Design review of a minibinder against a Gp49-like protein

The starting design was a 69-residue, three-helix minibinder modelled against the phage-derived Gp49-like protein from Bacteroidota. All structures and binding effects described here were predicted by computation, and none was measured in an experiment.

Starting design: ESYKRRIYRVLMKMKIYTVLAKYGGLSDEEIIKKAREQFEDYKAQVSDEEEIEELDRLFEEAAEEFASQ

Target: MENFYLIDFCDEYKFKVYLNGSNSDVTKKFTEINRNAKLINKFVIVLEAVKQNIANKAQFNFESKCDLGDIYAIKVDIHRFYTLCCKSRGYRELYICRYGKKQSQQNTKKLTTTIESIHKISIQKLLK

Here is the predicted structure of the unmutated complex.
Amino acid sequence: MENFYLIDFCDEYKFKVYLNGSNSDVTKKFTEINRNAKLINKFVIVLEAVKQNIANKAQFNFESKCDLGDIYAIKVDIHRFYTLCCKSRGYRELYICRYGKKQSQQNTKKLTTTIESIHKISIQKLLK
Amino acid sequence: ESYKRRIYRVLMKMKIYTVLAKYGGLSDEEIIKKAREQFEDYKAQVSDEEEIEELDRLFEEAAEEFASQ
Repeated sequence: MENFYLIDFCDEYKFKVYLNGSNSDVTKKFTEINRNAKLINKFVIVLEAVKQNIANKAQFNFESKCDLGDIYAIKVDIHRFYTLCCKSRGYRELYICRYGKKQSQQNTKKLTTTIESIHKISIQKLLK
Repeated sequence: ESYKRRIYRVLMKMKIYTVLAKYGGLSDEEIIKKAREQFEDYKAQVSDEEEIEELDRLFEEAAEEFASQ
């Protein structure tokens, strides 16, 4: 059971974003990005583009399917936030599940393993 | 509401909710206090005084909304 916290709610676009509080790489890296104005601004711009269905592959890239939904990477420079995208009661829900860094050719196998670990997540949504 | 203001609203909420996600067990007051530290770091990277004033208002709005839930 992994605990996901609502970090963005947009009724206009019927969109919710959840952050995985049970994954230390996610919380650590997202906290680091949050302190850096250039990086967090880029991240939020990508989210807004996703909400409006205008994100390109350099921002938001399909990785694979799983039983829970579709897996996409939010891409900000070398940072990859692997998200599970699904629909519930008219809302698109984006779960930021895992983190990976794209630096070298060796990363592909490690990133594939990271993405595959999303298939086994049991989601607990927390309000506050 | 302008695109820029919407971006800033999301940013301010993310500063608060990221702390909640990371620490979980803190009181609302402690979460807001930690989030304000991150907001001050962000704000120090902004040079436009009018943007800084708007960011201050938006952060306090987000903190008040968080505490009221």

The binder's first helix supplied most of the interface, running from a salt bridge between its R6 and target E48, across target V44, I40 and F30, to target Y5. The second helix met the target around R35 and A37, and the binder's tail reached the target's terminal K128. Each candidate was made from the current lead, the best design so far, and compared with it.

1. Q38→M replaced a second-helix glutamine that rested against target R35. Predicted binding was improved, and the candidate became the current lead. Methionine kept R35 and also reached target T31 and N34, while binder D41 and Q45 gained packing nearby. Its flexible, nonpolar chain may have helped the second helix settle in this particular design, although that need not mean the position required methionine.

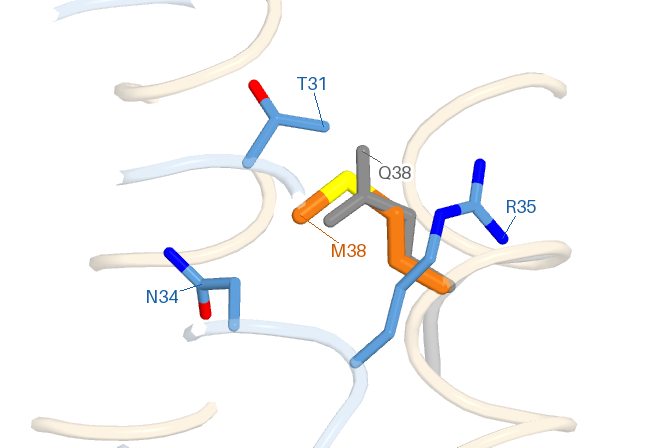
Q38→M beside target T31, N34 and R35, with the old side chain gray, the new one orange and target residues blue. Only one of the repeated predictions is pictured each time, with dashes for its possible hydrogen bonds; the text counts only contacts that most of the models share.

2. T18→I changed a first-helix threonine that touched target F30 and hydrogen-bonded to target N34. Predicted affinity was lower, so threonine stayed. Isoleucine lay against target T27, F30 and T31 but had no hydroxyl to offer N34. The broader packing apparently did not make up for the missing hydrogen bond.

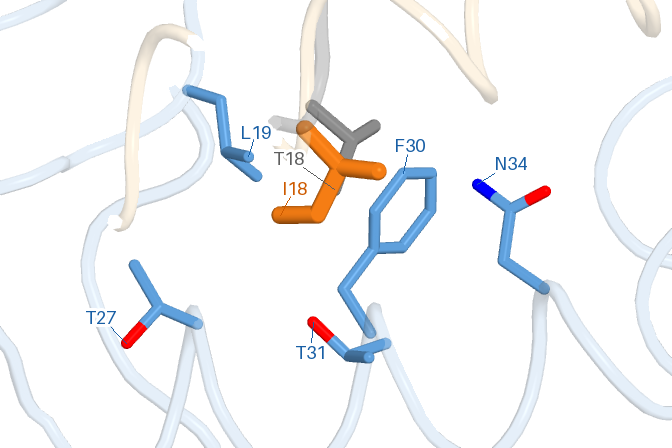
T18→I among target L19, T27, F30, T31 and N34.

3. M38→I put a branched side chain where methionine contacted target T31, N34 and R35. Predicted binding was essentially unchanged, and the current lead was kept. Isoleucine held N34 and R35 but not T31, which suggested that reaching T31 mattered little.

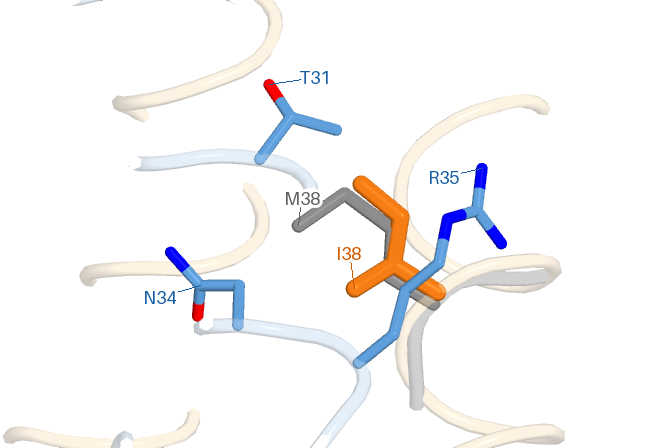
M38→I with target T31, N34 and R35.

4. A21→M enlarged a first-helix alanine that sat against target Y5 and L19. This greatly reduced predicted binding. Methionine added target G21 and T27, but binder L20, K22 and M38 lost their respective contacts with target Y5, T27 and T31. The longer chain probably crowded a close-fitting spot and displaced its neighbours.

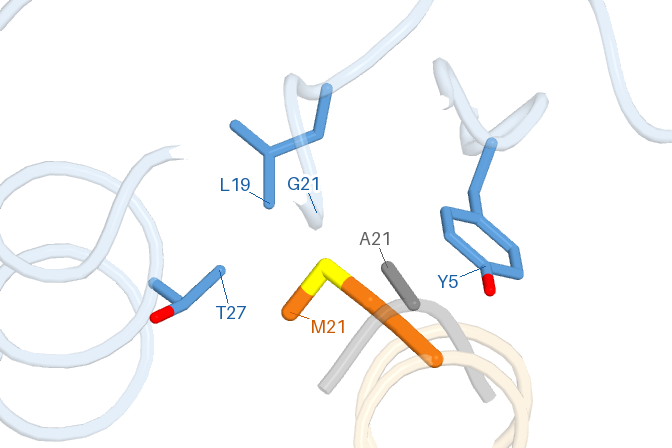
A21→M near target Y5, L19, G21 and T27.

5. G24→P altered the loop after the first helix, where glycine only grazed target Y5. Predicted affinity was higher, and the substitution joined M38 in the current lead. Proline packed against Y5, although binder K15 lost a hydrogen bond to target N34. The proline ring likely offered the tyrosine a compact nonpolar surface while also stiffening the loop.

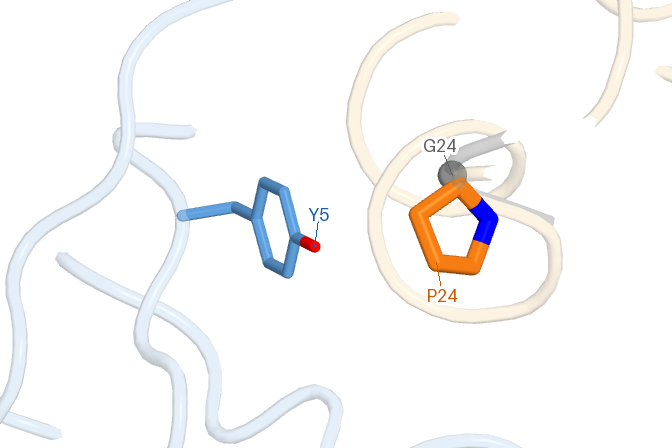
G24→P next to target Y5.

6. T18→L removed the threonine that now contacted target L19, F30 and T31 and still hydrogen-bonded to N34. Predicted binding was sharply reduced. Leucine touched F30, T31 and N34 without that bond, and new polar contacts from binder R6, K15 and K22 did not compensate. Together with the isoleucine result, this pointed to a site suited to a small side chain bearing a hydroxyl.

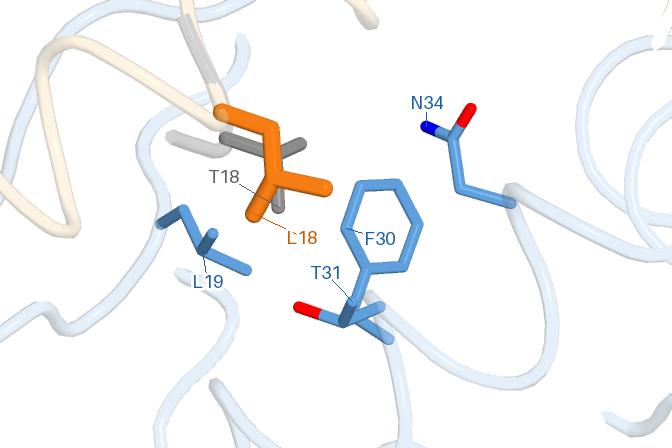
T18→L with target L19, F30, T31 and N34.

7. F66→D placed an acid in the third helix, where phenylalanine lay against target K128 and hydrogen-bonded to it through its own backbone. The candidate had much lower predicted affinity. Aspartate found no stable partner on the target, despite the lysine's opposite charge, and the binder adopted a different pose. The aromatic ring may have supported both the lysine's hydrocarbon stem and the binder's own fold.

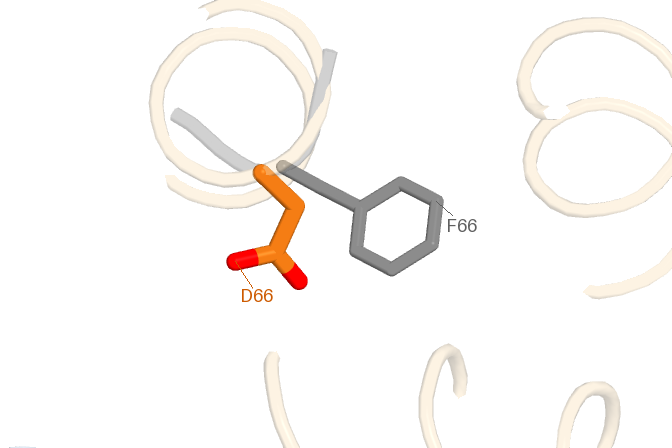
F66→D with the old binder laid onto the new pose and no target residue near enough to draw.

8. Q45→I exchanged a second-helix glutamine that hydrogen-bonded to the backbone of target R35 and A37 and touched N36 and A37. Predicted binding was strongly reduced. Isoleucine retained only the packing against A37. The likely cost was the loss of the amide, since a hydrocarbon side chain cannot satisfy polar backbone groups.

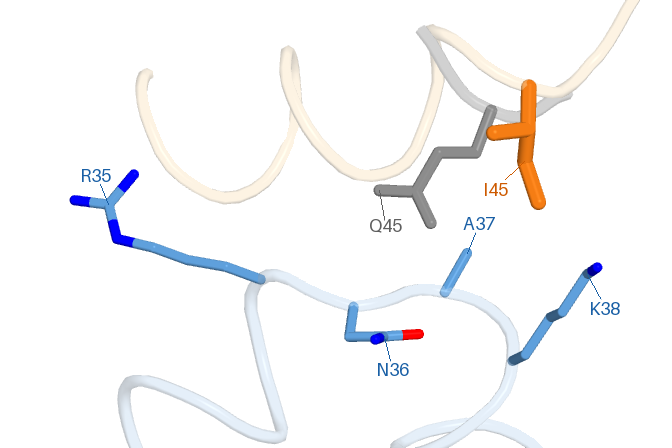
Q45→I beside target R35, N36, A37 and K38.

9. P24→L replaced the loop proline resting on target Y5. Predicted affinity was far lower. The binder could no longer be placed reliably on the target, so no contacts could explain the result. One possibility was that leucine failed to support a turn that both glycine and proline allowed.

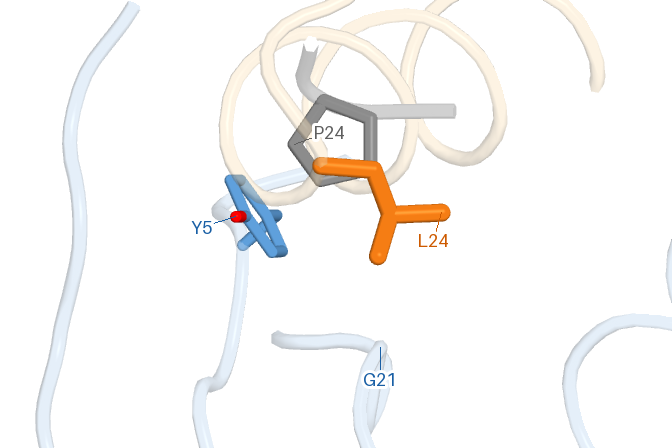
P24→L laid onto the earlier design's pose, with target Y5 and G21.

10. M38→D introduced a negative charge where methionine spanned target T31, N34 and R35. This left predicted binding about the same, and methionine was retained. Aspartate formed a salt bridge with R35, while the first helix gained some contacts and lost others. Charge pairing may have roughly offset the packing given up.

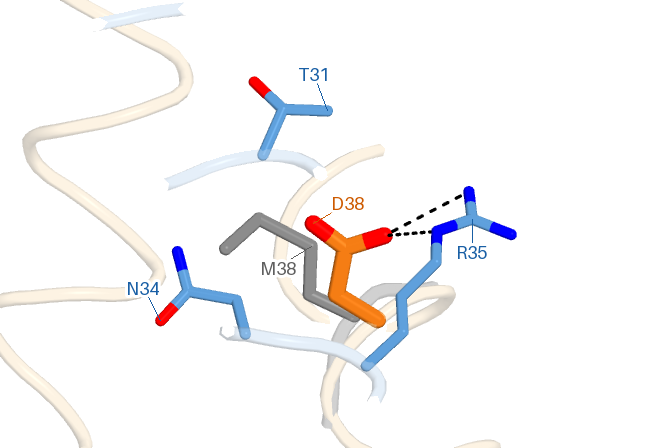
M38→D near target T31, N34 and R35.

11. Q45→Y substituted an aromatic ring for the glutamine that bonded to the backbone of target R35 and A37. Predicted binding was reduced. Tyrosine hydrogen-bonded to target N36 and lay along N36, A37 and K38, but the original backbone bonds were gone. Its new contacts may explain why it cost less than isoleucine, while glutamine's amide still seemed the better fit.

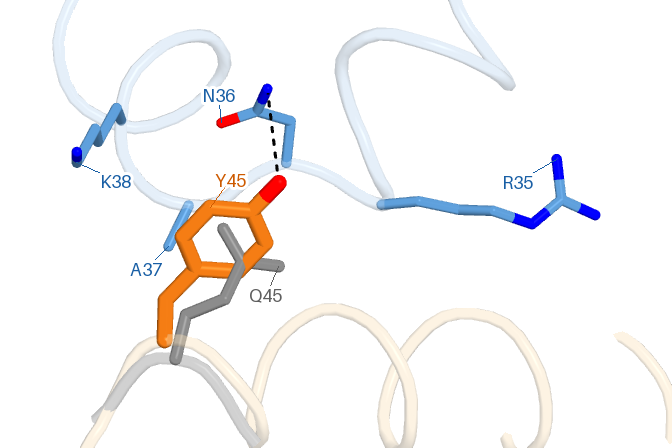
Q45→Y with target R35, N36, A37 and K38.

12. M14→H changed the middle of the first helix, where methionine nestled among target I7, D8, F30 and V44. Much lower predicted affinity followed. Histidine instead touched target F9 and I40 and hydrogen-bonded to N34; the pose shifted, and binder I7, L11 and K15 lost contacts. A rigid, polar ring probably could not fill this largely hydrophobic site as a pliable methionine did.

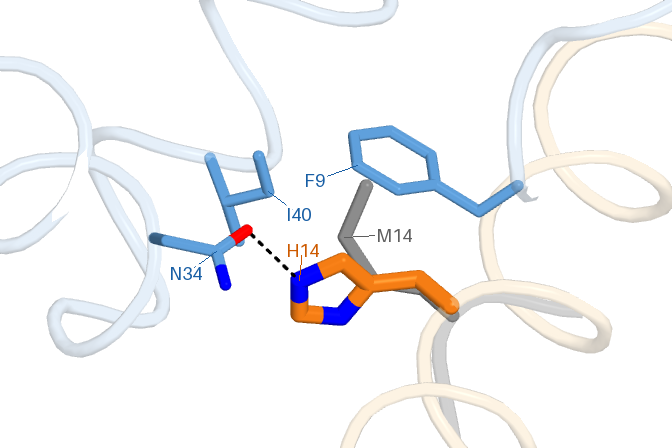
M14→H with target F9, N34 and I40, the old binder laid onto the new pose.

13. A21→Y put a large ring in place of the alanine, which touched target Y5 in the current lead. Predicted binding was greatly reduced. Tyrosine reached target Y5, L19, T27 and F30 and hydrogen-bonded to T31, but the binder moved, and its M14 and T18 lost target D8 and L19 respectively. As with methionine here, extra bulk appeared to gain local contacts at the expense of the overall fit.

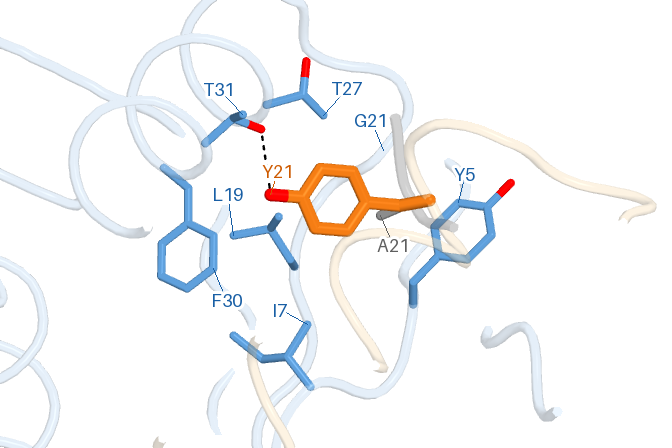
A21→Y among target Y5, I7, L19, G21, T27, F30 and T31.

14. K22→R kept the positive charge of a lysine late in the first helix that leaned on target T27. Predicted affinity was similar, so lysine stayed. Arginine touched both T27 and target K28. Any benefit from that added contact, made with a residue of like charge, was apparently negligible.

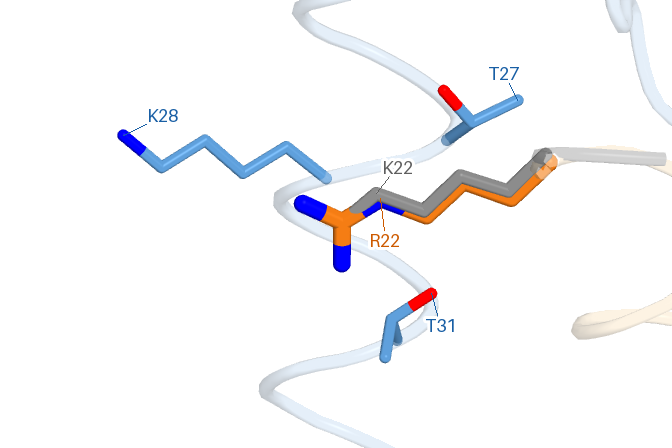
K22→R beside target T27, K28 and T31.

15. L11→V shortened a first-helix leucine that contacted target I40 and V44. Predicted binding was improved, and valine was carried forward with P24 and M38. It kept the same partners, while the surrounding contacts rearranged. Binder I7 gained target I45, binder M14 traded target D8 and V44 for I40, and the backbone of binder K15 bonded to target N34, although binder T18 lost target L19. The smaller hydrophobic side chain may have let the helix seat more favorably.

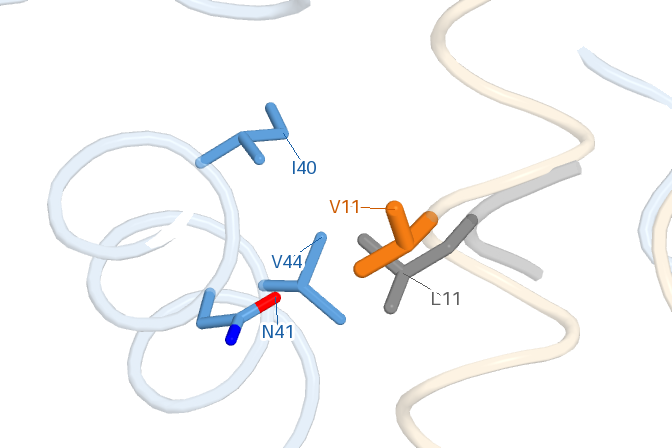
L11→V with target I40, N41 and V44.

16. L20→Y replaced a first-helix leucine lying against target Y5 and K128. Predicted binding was effectively unchanged, and leucine remained. Tyrosine met the same residues, so its ring and hydroxyl seemed to be accommodated without adding anything useful.

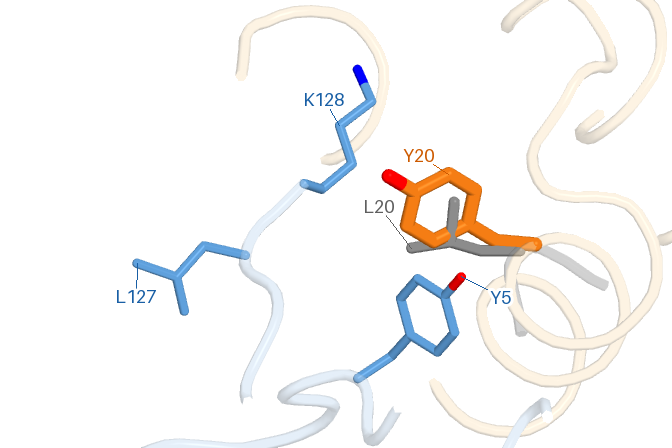
L20→Y near target Y5, L127 and K128.

17. M38→Q restored the starting glutamine where methionine touched target T31, N34 and R35. Predicted affinity stayed about level, and the current lead stood. Glutamine packed against N34 and R35 and hydrogen-bonded to N34, while the bond from the backbone of binder K15 to target N34 disappeared. Methionine's earlier advantage may have depended on the rest of the design, though the contacts did not settle this.

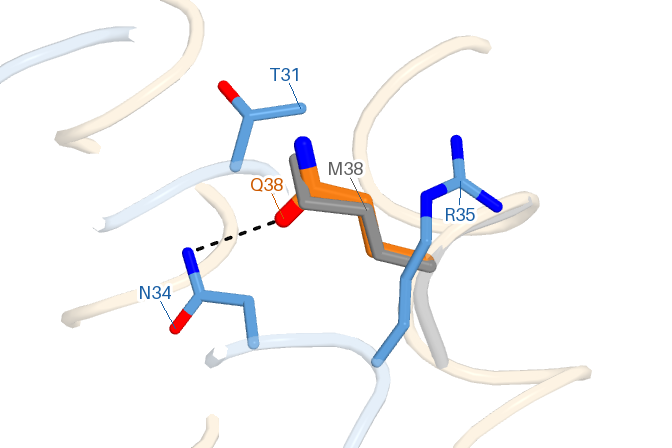
M38→Q beside target T31, N34 and R35.

The best design overall was candidate 15, which carried L11→V + G24→P + Q38→M. Its predicted binding was greatly improved over the start, and its interface was modelled with confidence.

Final design: ESYKRRIYRVVMKMKIYTVLAKYPGLSDEEIIKKAREMFEDYKAQVSDEEEIEELDRLFEEAAEEFASQ

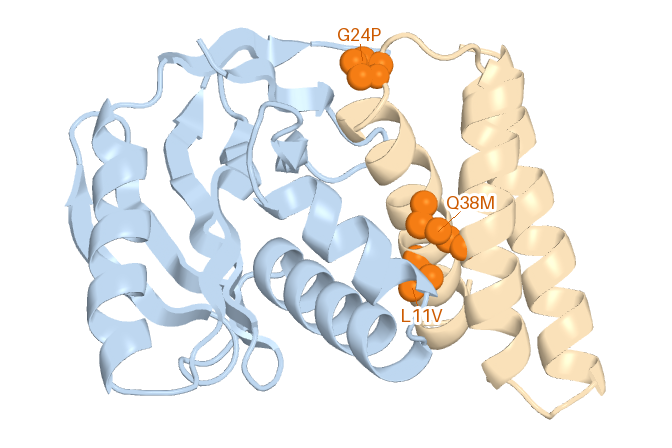
The whole final complex, with the target pale blue, the binder pale orange and the side chains that differ from the start as orange spheres.

Against this target, the predictions favored a closely seated first helix with side chains of the appropriate size. That meant valine over leucine at binder position 11, facing target I40 and V44, and a flexible, hydrophobic methionine at 14, among target I7, F30, I40 and F43. They also favored threonine at 18 to hydrogen-bond with target N34, and a small alanine at 21 against target Y5 and L19.

Beyond that helix, the preferred binder residues were proline at 24 against target Y5, glutamine at 45 for the backbone of target R35 and A37, and phenylalanine at 66 beside target K128. Salt bridges from binder R6, D28 and D41 to target E48, K128 and R35, respectively, were present in both the starting and final designs but were never tested by substitution. Binder positions 20 and 22 each tolerated the alternative tried, and 38 accepted nonpolar, polar and acidic residues.

The predictions argued against bulk at 21, histidine at 14, leucine at 24, aspartate at 66, and replacements that gave up the original hydrogen bonds at 18 or 45. Added contacts did not raise predicted affinity when they came at the cost of those bonds or pushed the binder out of position.